Scientist: The target is Polymerase beta nucleotidyltransferase domain-containing protein: MISEKDKEIIIKYSKKYNVSSVILFGSSTRNDRESNDIDIGVKGIEPGLFFDFYAELYKNLSKPVDLIDLSKKSLFSKLVEKRGIRIYGCSCYR

The starting nanobody, numbered sequentially rather than by an antibody scheme, is: QVQLQESGGGLVQAGGSLRLSCAVSGSIFSSYRYGWYRQAPGKQREFVASINPFGLTAYRDSVKGRFTISRDNAKNTVYLQMNSLKPEDTAVYYCNAKLFLEDYTGDRPNYWGQGTQVTVSS

A model of the two together, with the target as the first chain:
């Protein structure tokens, strides 16, 4: 699981970039061990801002960041949304 | 199958410099995020530095300003320039390669080198 400091950083930049939601997935969701990186899915970000958001997270978090855009519908995106841990926003879209 | 071979470790006095190299073979070099991790005796492995395919870099706080990660796509090599070395930087340094995210199913190939010893004397 990620640190509270890293979580606060993610929330800060999620607000700055006006994203709809942010979900942790992969090894970052484990409570029983420390992960080597932070895997994050984002939903509802302006396409032109994705790289800037990614760069802010990459530079400011305590571990390497892998960011994916969940707006692309796929089996993987659905699995991340179903089994990941939401840390920002809500799933209240229709 | 990605293979990673570290080199450039050694013994150096505090305040000195070393440049670590990680030669990468067996796959498309540009498709991976690379990192350096280190492990001192009796301690857990810790993150040191990373560089992704876009050239974004990240560093452990204790090495910011002293260490620089870089990559040379023409030579399929990742470097860690270590300046102003301190005794607490003493560790085995490992190169790591992880497939960069795109359309994947949640499994990402993750590869480690054998490590190179860095020893910083006072």

Colleague: The structures and binding effects here are all model predictions, so experiments might show something different.

Scientist: The first round makes P53I in the binder's CDR2 and T105V in its CDR3. What happens?

Colleague: The design is predicted to bind better and becomes the reference, which later replacements build on. T105 only grazes target F76, whereas V105 rests against target L75 and L79. Trading a hydroxyl for a methyl plausibly suits that greasy patch. Position 53 has no lasting contact either way, and binder F100 leaves target Y54. With both replacements made together, neither can take sole credit.

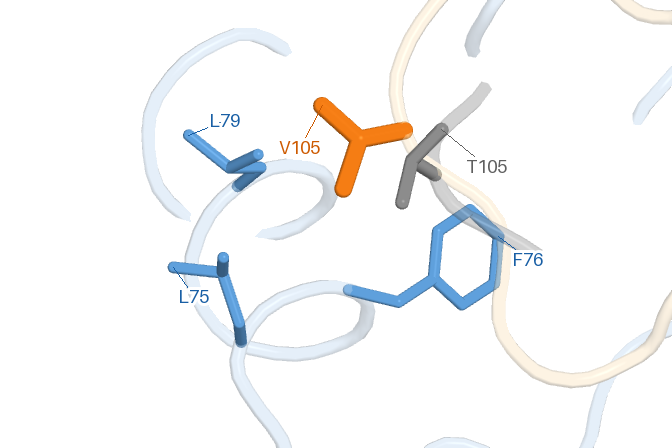
T105V beside target L75, F76 and L79, with the old side chain gray, the new one orange and target residues blue. Here and below, any dashes link polar atoms that lie close in one sampled model; the text follows the consensus of the predictions, so the two can differ.

Scientist: What about V105T with G106P, both in CDR3?

Colleague: That is expected to be a weaker binder, so the reference stays. Threonine gives up valine's contacts with target L75 and L79, while proline reaches target F76, which glycine does not. Despite some gains elsewhere, binder K98 also loses its salt bridge to target D39. Lost hydrophobic contact or a stiffer loop could be responsible.

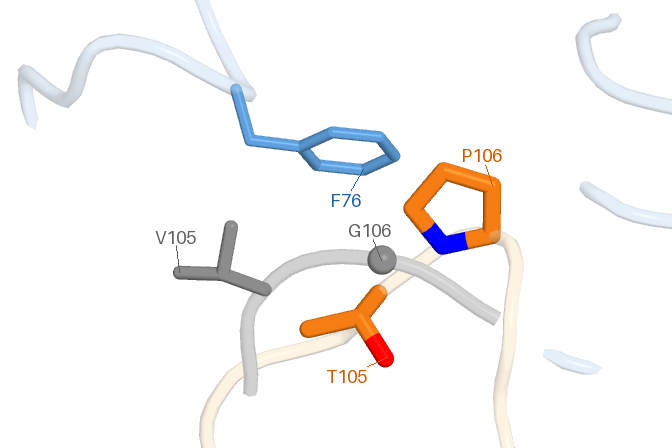
V105T and G106P near target F76, with the old binder laid onto the new pose.

Scientist: How do N52H and A58L in CDR2 fare?

Colleague: The pair is predicted to bind worse and is dropped. Both original residues lie against target Y58. H52 adds a hydrogen bond and packing with target Y54, and L58 extends to target K63 and P64. But the binder shifts, separating its S50 from target P64 and its L56 from target Y54. The larger side chains may gain contacts at their neighbours' expense.

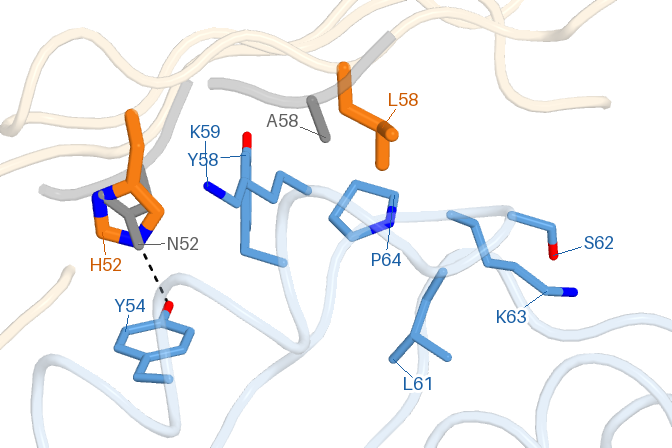
A58L and N52H with target residues including Y54, Y58, K63 and P64.

Scientist: And S50Y in CDR2, with L101I in CDR3?

Colleague: This variant is expected to be a much weaker binder, and the reference holds. S50 hydrogen-bonds to target Y58 and nestles between it and target P64, while L101 just brushes target I68. The variant cannot be placed reliably, so its contacts are unknown. Tyrosine may be too large for the serine's space.

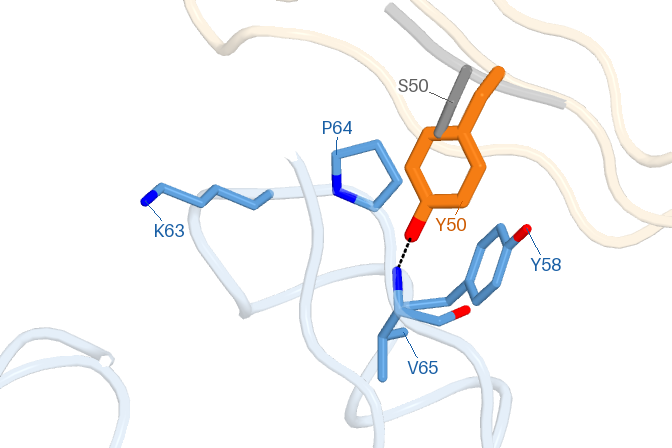
S50Y with target Y58, K63, P64 and V65.

Scientist: Suppose CDR2 takes S50N and L56V?

Colleague: It is predicted to bind far worse, so neither is kept. In the reference, L56 covers the target helix at Y54, A55 and Y58, and S50 bonds to that same Y58. Valine's shorter reach and asparagine's extra bulk could disturb this fit, but no trustworthy binding arrangement emerges to show how.

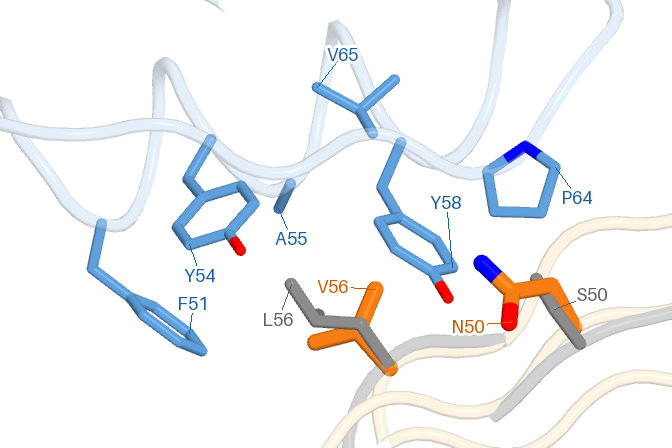
L56V and S50N laid onto the earlier design's pose, near target Y54, A55, Y58 and P64.

Scientist: What comes of L101R and G106P in CDR3?

Colleague: Predicted binding is about the same, and the reference is unchanged. Arginine, like leucine, only skims target I68, and neither glycine nor proline holds a contact here. Binder V105 loses packing with target L75, as does binder R108 with target D66. Both edited positions seem peripheral enough to tolerate quite different chemistry.

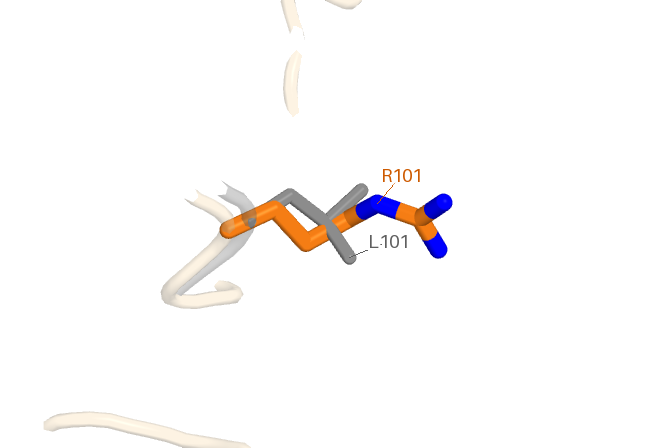
L101R, with no target residue close enough to be drawn.

Scientist: This round pairs R33L in CDR1 with F54V in CDR2. What is the result?

Colleague: A far weaker binder is expected, and the pair is discarded. R33 forms salt bridges with target D37 and D66 and leans on target Y58 and P64. F54 meets the rings of target F51 and Y54. Leucine has no charge and valine no ring, so either loss could matter, though the variant's placement is too uncertain to give new contacts.

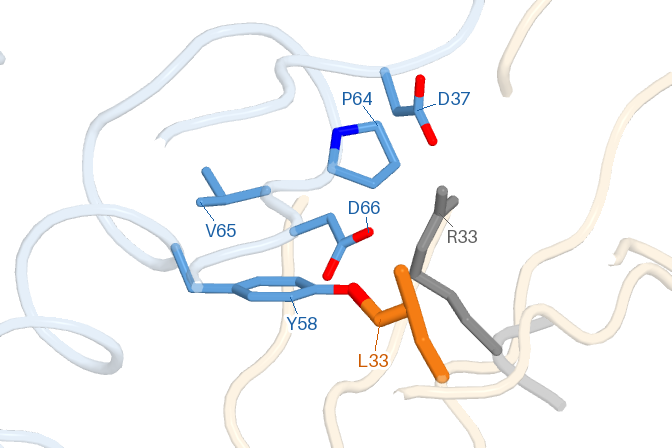
R33L with target D37, Y58, P64, V65 and D66.

Scientist: What do S50G and L56S do in CDR2?

Colleague: The design is predicted to bind much worse, and we keep the reference. Glycine removes the hydroxyl that bonds to target Y58, and serine replaces the hydrophobic cover over target Y54, A55 and Y58. There is no dependable pose, but too little side chain may remain to hold that helix.

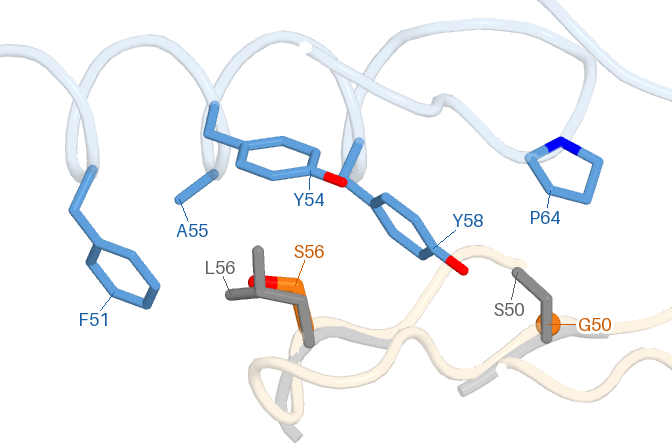
L56S and S50G laid onto the earlier design's pose, near target F51, Y54, A55, Y58 and P64.

Scientist: How about S50N with A58R, also in CDR2?

Colleague: That gives a much weaker predicted binder and is not carried forward. N50 retains the hydrogen bond to target Y58 but stops packing against it. R58 keeps alanine's contact with that tyrosine, adds target K63 and P64, and bonds to the backbone of target S62. Yet the pose moves, and binder framework residue Y37 loses its hold on target N36. Extra bulk here again seems to displace the binder.

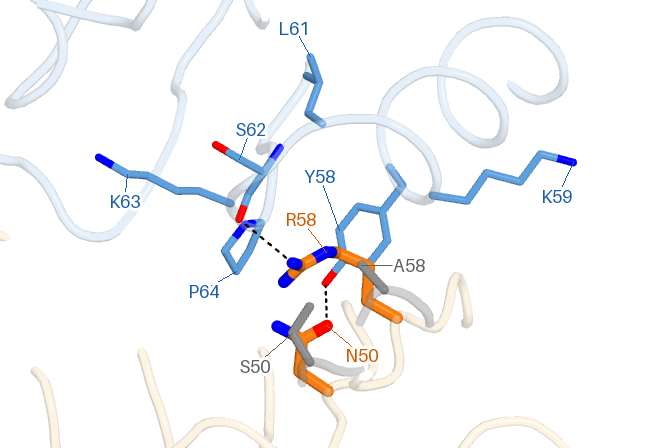
A58R and S50N with target residues including Y58, S62, K63 and P64.

Scientist: Then F54V in CDR2, together with L101M in CDR3?

Colleague: This one is predicted to bind far worse, leaving the reference in place. Where F54 presses against target F51 and Y54, valine scarcely reaches F51. M101 loses leucine's faint touch on target I68, and binder F47 parts from target S62 and K63. Since position 101 has already tolerated arginine, the missing ring is the likelier cause.

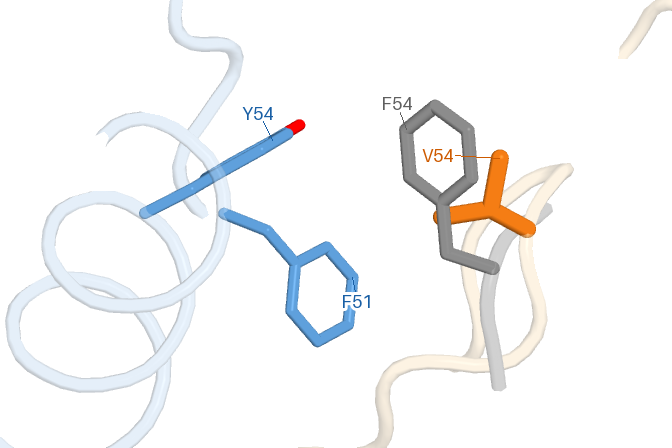
F54V with target F51 and Y54.

Scientist: Where do L56F in CDR2 and F100Y in CDR3 lead?

Colleague: To a design expected to be a stronger binder, which becomes the reference. F56 keeps leucine's contacts with target Y54, A55 and Y58 and adds F51, so a broad ring appears to suit this aromatic helix face. Y100 keeps phenylalanine's contact with target I68, adds target D66, and hydrogen-bonds to the backbone of target L67, which its hydroxyl makes possible. Binder V105 also gains target F76. Either replacement, or both, may supply the benefit.

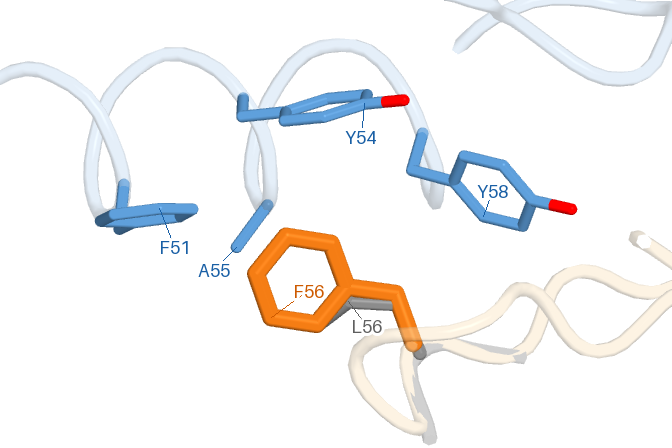
L56F with target F51, Y54, A55 and Y58.

Scientist: From there, what about S50Y in CDR2 and K98R in CDR3?

Colleague: The variant is predicted to bind much worse and is set aside. K98 forms salt bridges with target D37, D39 and D66, while S50 fits against target Y58 and P64. Arginine keeps the charge but changes its shape. With no reliable pose, and S50Y already part of one large predicted loss, we cannot say that arginine itself is harmful.

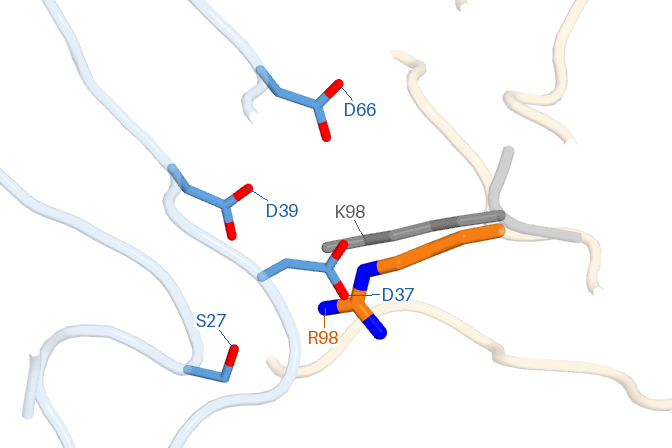
K98R with target S27, D37, D39 and D66.

Scientist: S50A in CDR2 and Y100F in CDR3 each remove a hydroxyl. What follows?

Colleague: A weaker binder is expected, so both hydroxyls stay. A50 still touches target P64 but loses the hydrogen bond and packing with target Y58. F100 loses the bond to target L67 and the contact with I68, only grazing target Y54 and D66. Binder R33 also loses its bridge to target D66. The hydroxyls probably help seat the loops, though their effects are not separated.

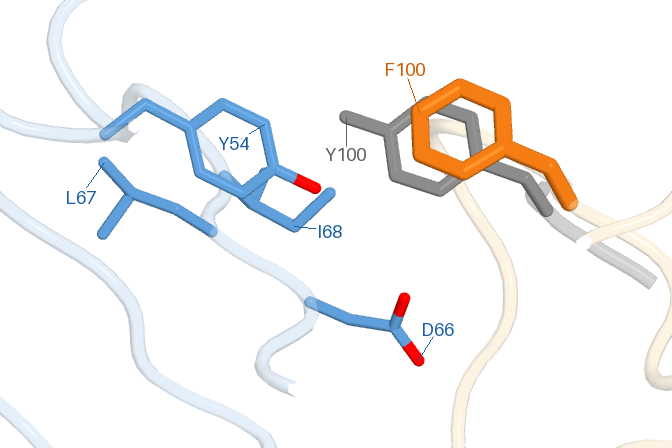
Y100F with target Y54, D66, L67 and I68.

Scientist: And if F54W in CDR2 comes with D103Y in CDR3?

Colleague: It is predicted to bind worse, and the reference stands. Tryptophan meets target F51 and Y54 just as phenylalanine does, and position 103 stays at the fringe of target F76 with either residue. The contacts do not explain this result.

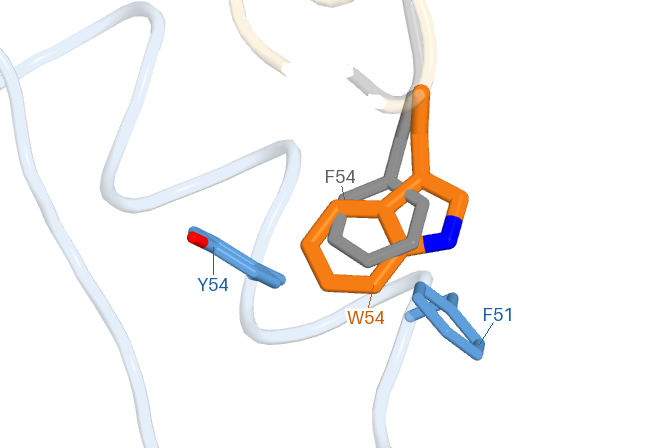
F54W with target F51 and Y54.

Scientist: What is the effect of I51V in CDR2 plus V105T in CDR3?

Colleague: Expected binding is essentially unchanged, and neither is adopted. Binder position 51 hardly touches target Y58 before or after. V105 lies against target F76 and L79, whereas threonine merely brushes F76. That tempers the early rounds: valine makes more hydrophobic contact, but seems dispensable in this setting.

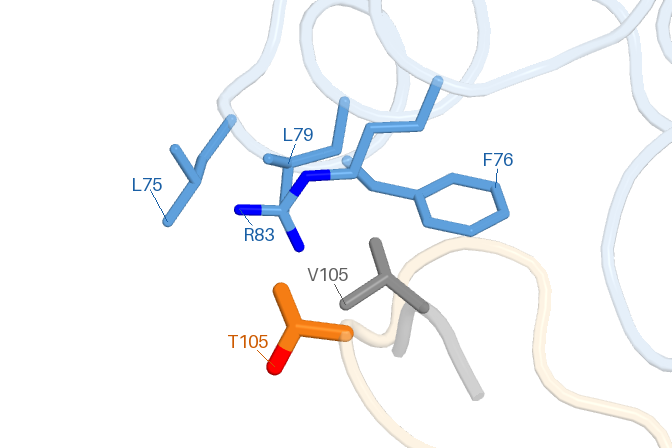
V105T with target L75, F76, L79 and R83.

Scientist: How does CDR3 respond to L101G and D103L?

Colleague: The design is predicted to bind better and takes over as the reference. L101 has no steady contact by now, and glycine only skims target I68. Leucine at 103, like aspartate, just grazes target F76. The gain in packing lies elsewhere, between binder D107 and target S27. A more flexible backbone or the removal of a negative charge might let the loop settle differently, but the edited residues' contacts explain little.

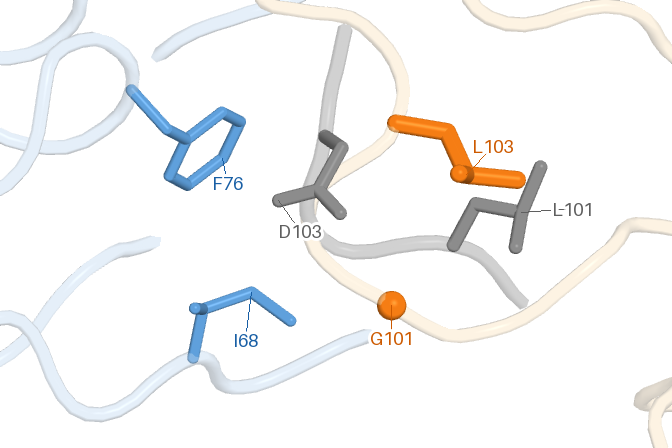
D103L and L101G with target I68 and F76.

Scientist: What happens with R33Y in CDR1 and G106S in CDR3?

Colleague: That is expected to be a far weaker binder, so it is dropped. Y33 hydrogen-bonds to target Y54, D66 and the backbone of V65, but lacks arginine's salt bridges to target D37 and D66. Position 106 goes from brushing target G26 to a backbone hydrogen bond with target S27. Meanwhile, binder K98 loses its bridge to target D66, and binder Y100 its bond to target L67. New hydrogen bonds apparently cannot substitute for positive charge at this acidic patch.

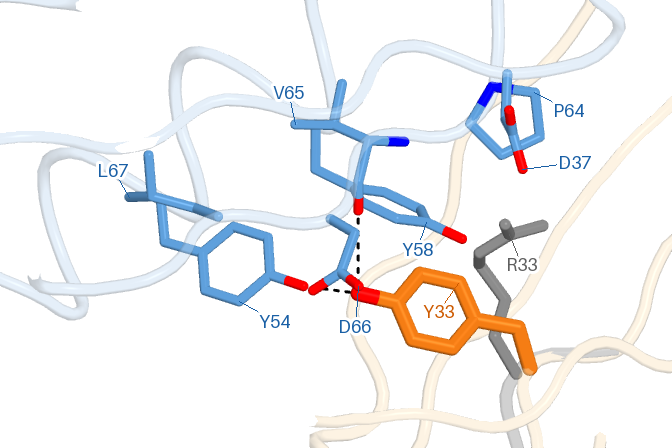
R33Y with target residues including D37, Y54, Y58, V65 and D66.

Scientist: And F54M with F56L in CDR2?

Colleague: The pair is predicted to bind worse, and the reference remains. Methionine keeps the contacts with target F51 and Y54, though it is more flexible and offers no flat face. L56 still covers target Y54, A55 and Y58 but no longer reaches F51. This fits a preference for phenylalanine along the helix, without showing which position matters more.

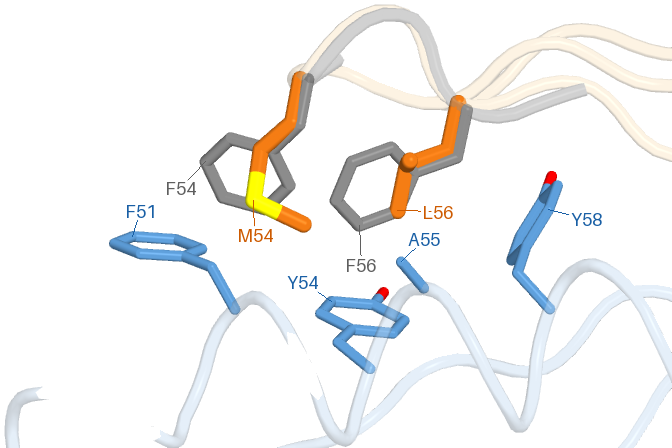
F56L and F54M with target F51, Y54, A55 and Y58.

Scientist: Which design is best overall?

Colleague: The one carrying P53I, L56F, F100Y, L101G, D103L and T105V. It is predicted to bind far better than the start, with a confidently modelled interface. Its sequence is: QVQLQESGGGLVQAGGSLRLSCAVSGSIFSSYRYGWYRQAPGKQREFVASINIFGFTAYRDSVKGRFTISRDNAKNTVYLQMNSLKPEDTAVYYCNAKLYGELYVGDRPNYWGQGTQVTVSS

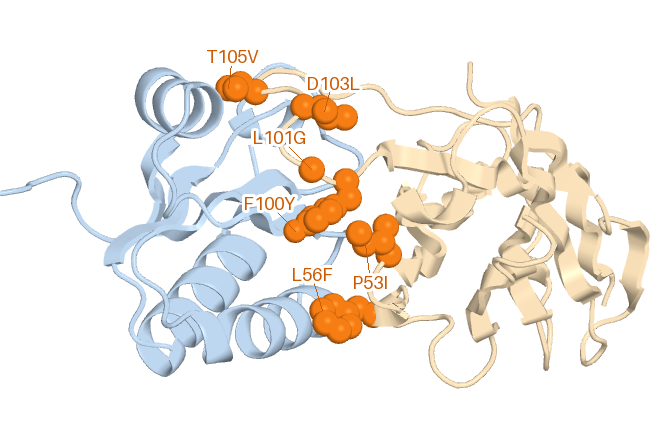
The whole final complex, with the target pale blue, the binder pale orange and side chains that differ from the start as orange spheres.

Scientist: So what does this target want from a binder?

Colleague: The predictions favor positive charge, from binder R33, K98 and R108, against the target's acidic D37, D39 and D66. They favor phenylalanines at binder 54 and 56 over the target helix bearing F51, Y54 and Y58, with small residues alongside: serine at 50 for its hydrogen bond, and alanine at 58. In CDR3, the preferred design bonds Y100 to the backbone of target L67 and sets V105 against target F76, L79 and V80, although threonine can be tolerated there. Binder framework residues Y37 and W112 hold target N36, and binder F47 meets target P64.

The predictions argue against removing the charge at binder 33, adding bulk around 50, 52 and 58, shrinking 54 or 56, or stripping the hydroxyls from 50 and 100. Because the replacements come in pairs, each preference for a single position remains an inference.